Refining a nanobody against a bacterial helix-turn-helix protein

The target was a bacterial protein containing a helix-turn-helix domain. The nanobody's site on it combined helices from near both ends of the sequence, neighbouring loops, and a tail of acidic and hydrophobic residues.

Target sequence: MRPKKKSLGLVIVSLREHAKLSQELLAERAGVHRTYISQLERNLKSPTVETLTKIAFALGHKASRLLQLMEGDFDEL

Starting nanobody: QVQLVESGGGSVQPGESLRLSCQASGRNTLFLIMAWYRQAPGKQRELVARISLFGRTKYGDSAWGRFTISRDNTRNTVYLQMTSLNVEDTAVYYCNGLAYVNYDDDELHDYWGRGTQVTVSS

In silico complex, binder last:
């Protein structure tokens, strides 16, 4: 059985906490408002590809990695 | 550069509890899965418990409801809470992690701690 996919919000929260970043510091690095980070983490907004890429870079990753984590395949390891 | 360091091992009597901790370090390192394995003398290393970045857990047969794995992503730490310990739990407990180590590297790398001894004896 394939693992369940992960929401973008869950991925962002998990990566941000792993990187020891506050929502405010992540927002500052990504060039967005903290409120937008909070909304993304609660799955209330969907970013453009450009904005997703900025957030991923601020987290220390490429956008493709965030998308890969959303697919959830590693949970079967 | 990437290190997994276990702590919290020691000697206890049957029925007692221990909490193991494993601190993960490494710049630009994303630990997708962290786990505890154990190896008793003369036996093969076996999975005790694992936990994903998103909190999904899996337990080996040896844990059978007595052990709980948890993870604090803000501290990059994984814990194993062990209760109702018995002599058969005597082993070296190893922290294990599967991680991406570079921004552009898509290969998962397997890391192991040095282990911490848990001894249960009356």
């Amino acid at each position: 059985m394939r693992p369940k996919k992960k929401s973008l919000g869950l991925v962002i929260v998990s990566l941000r906490e792993h990187a020891k970043l506050s929502q405010e510091l992540l927002a500052e690095r990504a060039g967005v408002h903290r409120t937008y980070i909070s909304q993304l983490e609660r799955n209330l907004k969907s970013p453009t590809v450009e904005t997703l890429t900025k957030i991923a870079f601020a987290l220390g990753h490429k956008a493709s990695r965030l998308l890969q984590l959303m697919e959830g395949d590693f949970d079967e390891l | 550069q990437v290190q997994l360091v276990e702590s919290g091992g020691g000697s206890v009597q049957p029925g007692e509890s221990l909490r193991l901790s494993c601190q993960a370090s490494g710049r630009n390192t994303l630990f997708l899965i962290m786990a505890w394995y154990r190896q008793a003398p003369g036996k093969q290393r076996e999975l005790v418990a694992r936990i994903s970045l998103f909190g999904r857990t899996k337990y080996g047969d040896s844990a059978w409801g007595r052990f709980t794995i948890s993870r604090d992503n803000t501290r990059n730490t994984v814990y194993l809470q062990m209760t109702s310990l018995n002599v058969e739990d005597t082993a070296v407990y190893y922290c294990n992690g599967l991680a991406y180590v570079n921004y552009d590297d898509d290969e998962l790398h397997d890391y192991w701690g040095r282990g911490t001894q848990v001894t249960v004896s009356s």

Every structure and every effect on binding described here came from computation, not from experiment. Residues are numbered sequentially along each chain, without an antibody numbering scheme.

At the start, the nanobody's first binding loop, CDR1, lay against target Leu15, His18, His61, Leu69 and Phe74. CDR2 spanned the helix around target Ser14 and the tail around Asp75, while CDR3 reached target Lys62, Arg65 and Leu77. Each trial made one or more swaps in the incumbent, the best design up to that point.

Trial 1 made the CDR2 swap Arg56→Lys, which ranked about the same, leaving the starting design as incumbent. Like arginine, lysine rested against target Asp75 and formed a salt bridge with Glu76, although it also came near the like charge of target Lys4. Either positive side chain seemed to suit the acidic tail.

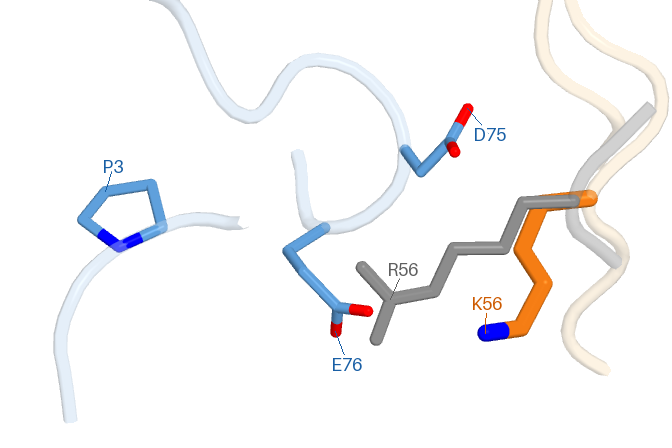
Arg56→Lys is shown with target Pro3, Asp75 and Glu76, with the old side chain gray, the new one orange and target residues blue. These views use one predicted model apiece and draw its polar contacts as dashes; a bond that most other predictions lack is treated as absent in the text.

In trial 2, Phe31→Asn in CDR1 lowered computed binding and was dropped. Phenylalanine had hydrogen-bonded to target His18 through its backbone, which asparagine could in principle also do. The variant could not be placed reliably on the target, so the contacts left the loss unexplained.

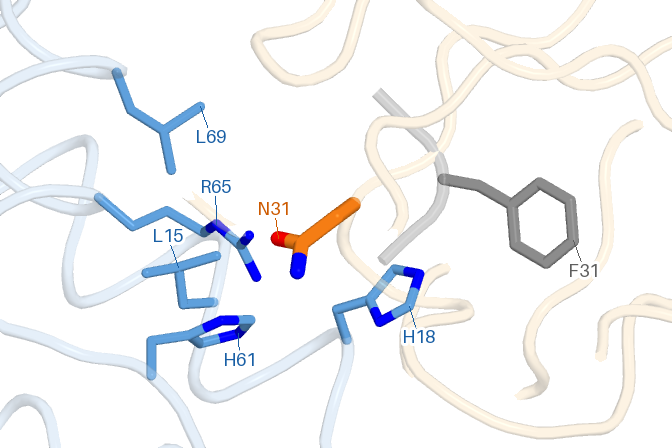
Phe31→Asn is laid onto the earlier design's pose, beside target Leu15, His18, His61, Arg65 and Leu69.

Trial 3, Leu53→Ser in CDR2, ranked far worse and was discarded. Leucine had leaned on target Ser14 and His18, whereas the serine variant had no dependable binding geometry. A small polar side chain probably could not cover this helix face as leucine had.

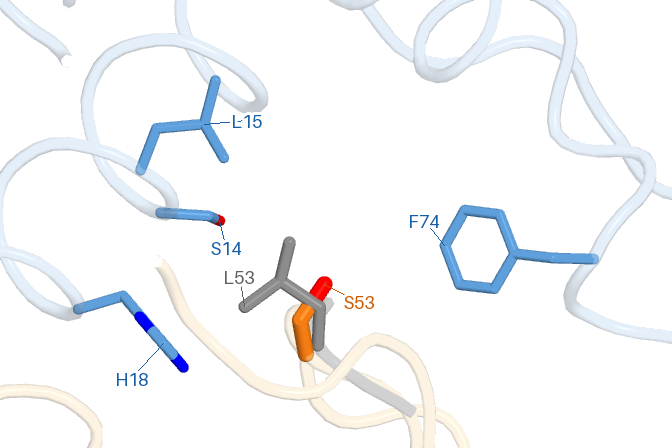
Leu53→Ser is overlaid on the earlier design's pose, with target Ser14, Leu15, His18 and Phe74.

Trial 4 combined Leu30→Thr/Asn102→Asp, in CDR1 and CDR3, and gave a poorer predicted binder that was not kept. Binder Leu30 had nestled among target Leu15, His18 and His61, while binder Asn102 had no consistent partner. The variant's placement was uncertain. Reduced hydrophobic contact at position 30 was a plausible cause, but the new charge at 102 could also have mattered.

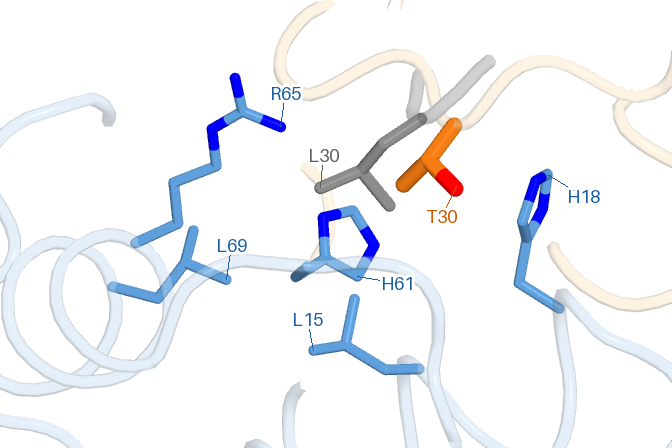
Leu30→Thr is shown with target Leu15, His18, His61, Arg65 and Leu69.

With Phe31→Trp in trial 5, computed binding was essentially unchanged and the incumbent stayed. Tryptophan preserved the backbone hydrogen bond to target His18, and binder Phe54 gained contact with target Leu69. Taken with the asparagine result, this suggested that an aromatic residue here might help shape CDR1.

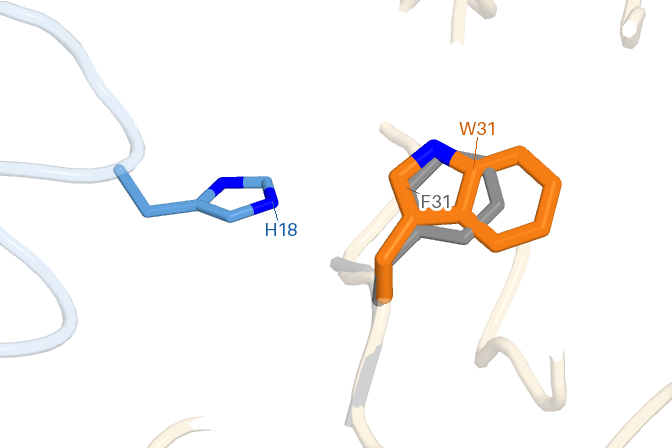
Phe31→Trp is shown beside target His18.

Trial 6 introduced Leu98→Lys in CDR3, which ranked better and became the incumbent. Leucine had touched target Leu77, but lysine found no stable partner. Elsewhere, binder Asn28 gained hydrogen bonds to target His18, and binder Arg50 settled against target Leu77. Meanwhile, binder Leu30, Phe31 and Asp106 lost their respective links to target His61, His18 and Arg65. This mixed exchange offered no clear reason for the gain.

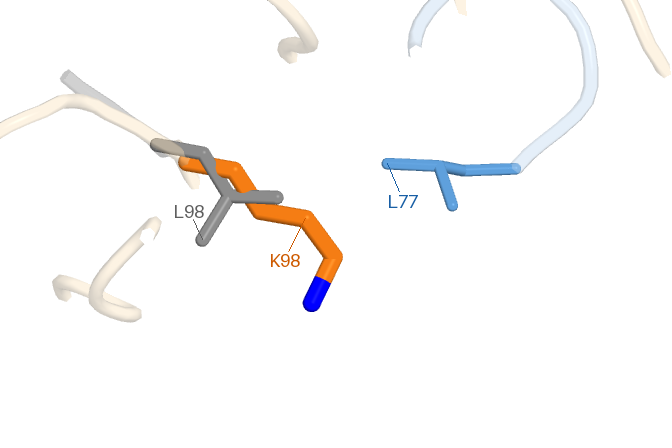
Leu98→Lys is shown beside target Leu77.

In trial 7, Leu53→Phe raised computed binding and was carried forward. In the incumbent, this CDR2 leucine had touched target Ser14 and Phe74; the new ring lay across Ser14, Leu15 and His18. Among other shifts, binder Leu30 regained target His61, and binder Ile33 moved from target Phe74 to Leu77. With serine far worse than leucine and phenylalanine better, this helix face appeared to reward broad hydrophobic cover.

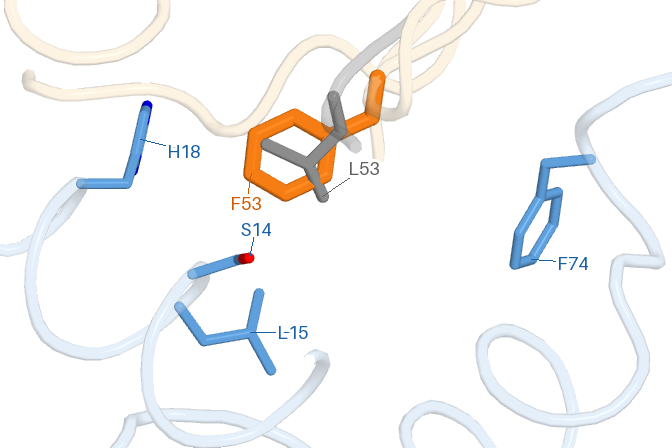
Leu53→Phe is shown with target Ser14, Leu15, His18 and Phe74.

Trial 8, Asp105→Leu in CDR3, produced a far poorer predicted binder and was rejected. Aspartate had made a backbone hydrogen bond to target Arg65, while leucine made no lasting contact. Binder Asn28 also lost its bond to target His18, and binder Leu108 left target Phe74. Aspartate may have supported a loop shape suited to this positively charged patch.

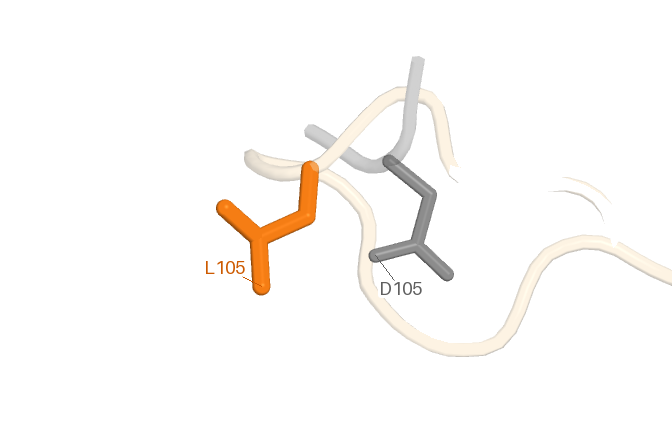
Asp105→Leu is shown with no target residue close enough to be drawn.

Trial 9 tried Leu30→Phe in CDR1 and ranked level with the incumbent, which was retained. The ring kept leucine's contacts with target Leu15, His18 and His61 and added Leu69. There was apparently room for a larger hydrophobic residue, but no advantage in filling it.

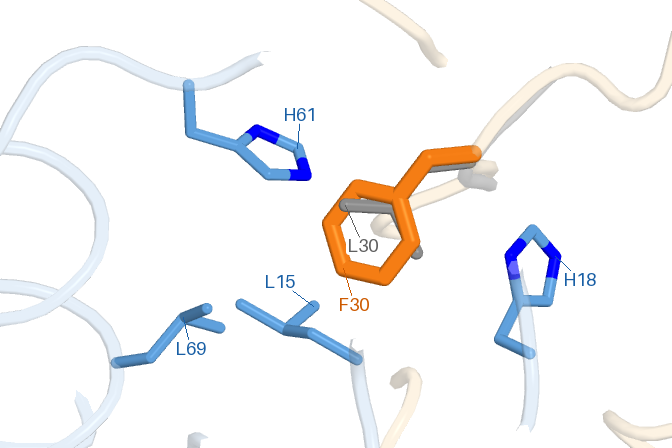
Leu30→Phe is shown among target Leu15, His18, His61 and Leu69.

Trial 10 paired Tyr100→Trp/Leu108→Ile in CDR3, and computed binding went up, making this the new incumbent. Tyrosine had rested on target Arg65, and the larger tryptophan extended to Leu69 and Phe74 as well. Isoleucine kept leucine's contact with target Phe74 and added Leu77. Binder Asp106 also recovered its salt bridge to target Arg65, and binder Lys98 reached target Leu77, though a few contacts in the other loops disappeared. Fuller coverage of the hydrophobic patch probably helped, but neither swap could be credited alone.

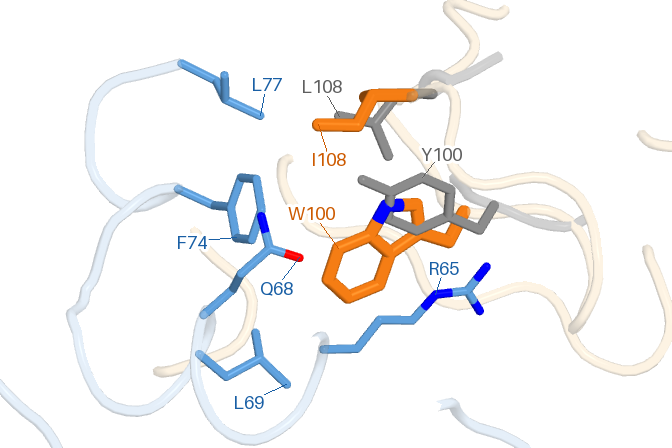
Tyr100→Trp/Leu108→Ile is shown with target Arg65, Gln68, Leu69, Phe74 and Leu77.

In trial 11, Leu32→Pro in CDR1 ranked worse and was set aside. Leucine had touched both target Phe74 and Leu77, whereas proline reached only Phe74. Binder Trp100 also lost target Leu69, and binder Lys98 lost target Leu77. Proline's shorter reach and constrained backbone may have disturbed how CDR1 and CDR3 shared this patch.

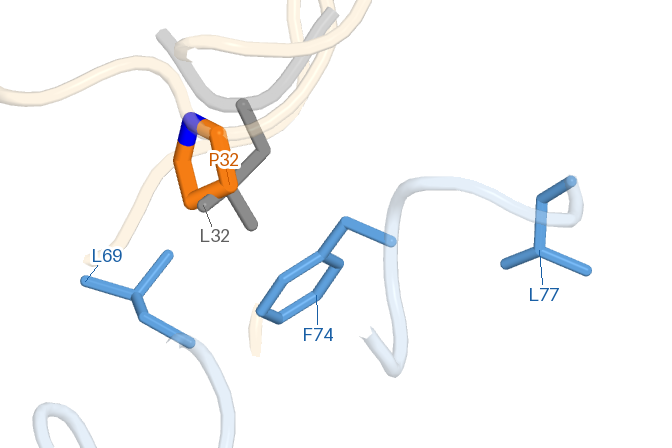
Leu32→Pro is shown with target Leu69, Phe74 and Leu77.

Trial 12 reversed an earlier swap with Lys98→Leu, and computed binding hardly moved, so lysine stayed. The restored leucine lacked lysine's contact with target Leu77, which binder Ile108 also lost. Lysine's earlier advantage thus seemed to depend on the surrounding sequence, which had since changed.

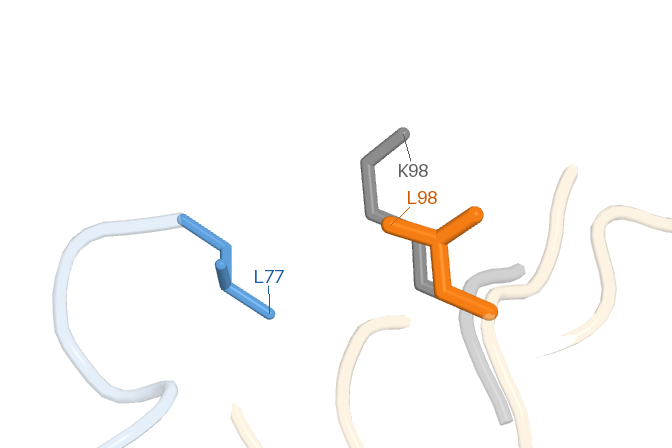
Lys98→Leu is shown beside target Leu77.

Trial 13 joined Lys98→Arg/Asp105→Glu in CDR3 and ranked worse, leaving the incumbent in place. Arginine only grazed target Leu77, where lysine had made steady contact. Glutamate kept the backbone hydrogen bond to target Arg65, but the neighbouring binder Asp106 lost its salt bridge to that residue and its close fit against target Lys62. This trial alone could not separate the two swaps.

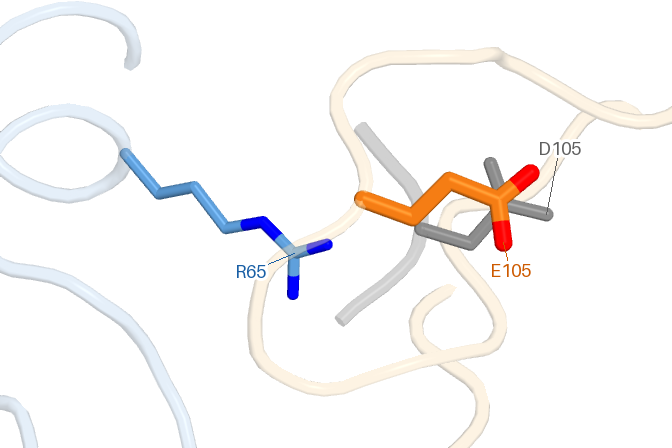
Asp105→Glu is shown beside target Arg65.

Trial 14 made Asp105→Glu by itself, giving a poorer predicted binder that was also dropped. The backbone bond to target Arg65 again survived, and binder Asp106 again lost the same contacts, so glutamate was enough to cause a decline without the swap at 98. Keeping the charge did not suffice, perhaps because one extra methylene group unsettled the loop that positioned Asp106.

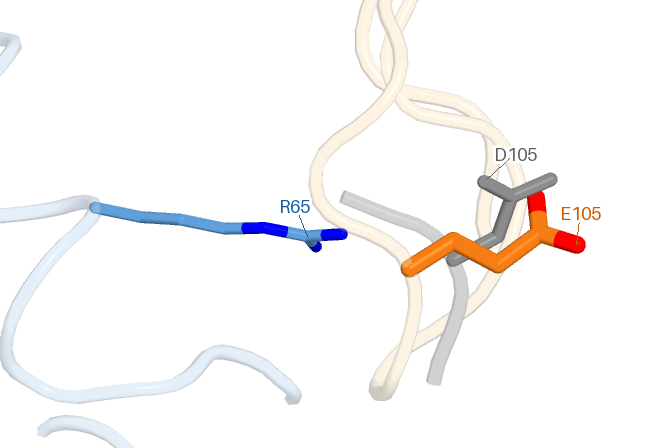
The single swap Asp105→Glu is shown with target Arg65.

In trial 15, Leu32→Lys in CDR1 sent computed binding sharply down and was rejected. Lysine traded leucine's contacts with target Phe74 and Leu77 for a salt bridge to Glu76. Among other changes, binder Trp100 lost target Phe74 and binder Lys98 lost target Leu77. The new charge pair apparently could not repay the disruption of the hydrophobic cluster, a reading consistent with the proline result.

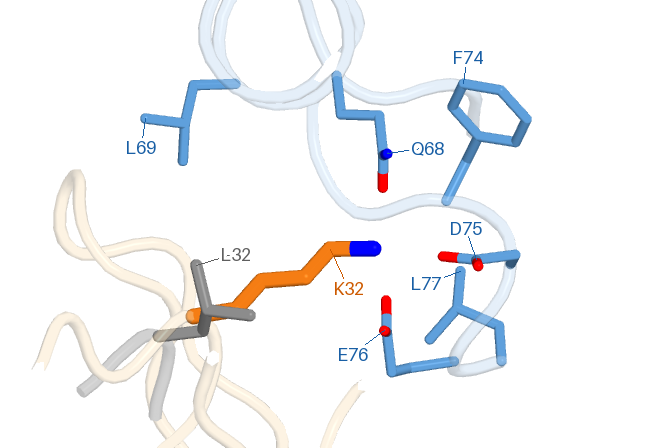
Leu32→Lys is shown with target Gln68, Leu69, Phe74, Asp75, Glu76 and Leu77.

Trial 16, Ile33→Thr in CDR1, ranked much the same and did not displace the incumbent. Isoleucine had sat against target Leu77, while threonine only brushed Phe74 and Leu77, and binder Arg50 gained contact with target Glu76. This position seemed more tolerant than its neighbour at 32.

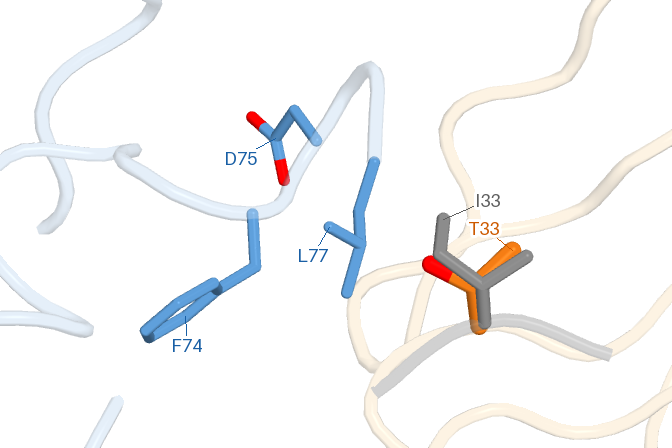
Ile33→Thr is shown with target Phe74, Asp75 and Leu77.

The best design overall came from trial 10 and carried Leu53→Phe/Leu98→Lys/Tyr100→Trp/Leu108→Ile. It was a far better predicted binder than the start, with a confidently modelled interface.

Final nanobody: QVQLVESGGGSVQPGESLRLSCQASGRNTLFLIMAWYRQAPGKQRELVARISFFGRTKYGDSAWGRFTISRDNTRNTVYLQMTSLNVEDTAVYYCNGKAWVNYDDDEIHDYWGRGTQVTVSS

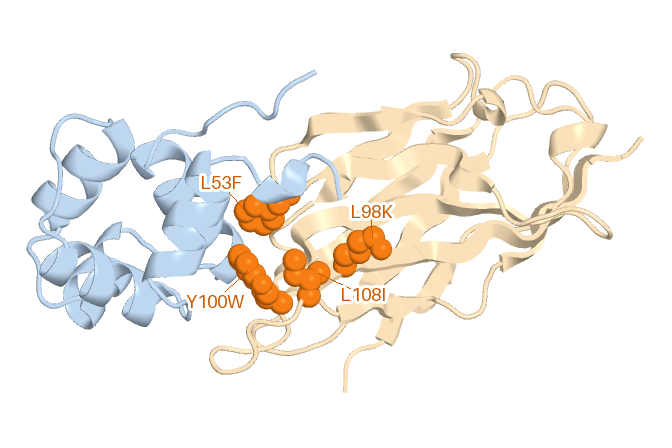
The whole final complex is shown with the target pale blue, the binder pale orange and the side chains that differ from the start as orange spheres.

Against this target, the predictions favored generous hydrophobic cover in two places. One was the helix bearing target Ser14, Leu15 and His18, met by phenylalanine at binder position 53, beside the unvaried Phe54. The other was the patch of target Leu69, Phe74 and Leu77, covered by binder Leu32 and the jointly introduced Trp100 and Ile108.

Around those patches, the predictions favored aspartate specifically at binder position 105, with its neighbour Asp106 paired to target Lys62 and Arg65. Either arginine or lysine served at binder position 56, facing the acidic tail. The binder also tolerated leucine or phenylalanine at 30, phenylalanine or tryptophan at 31, and isoleucine or threonine at 33, while lysine at 98 helped only in the earlier background. The changes to avoid, by these predictions, were a small polar residue at 31 or 53, proline or lysine at 32, and leucine or even the similar glutamate at 105.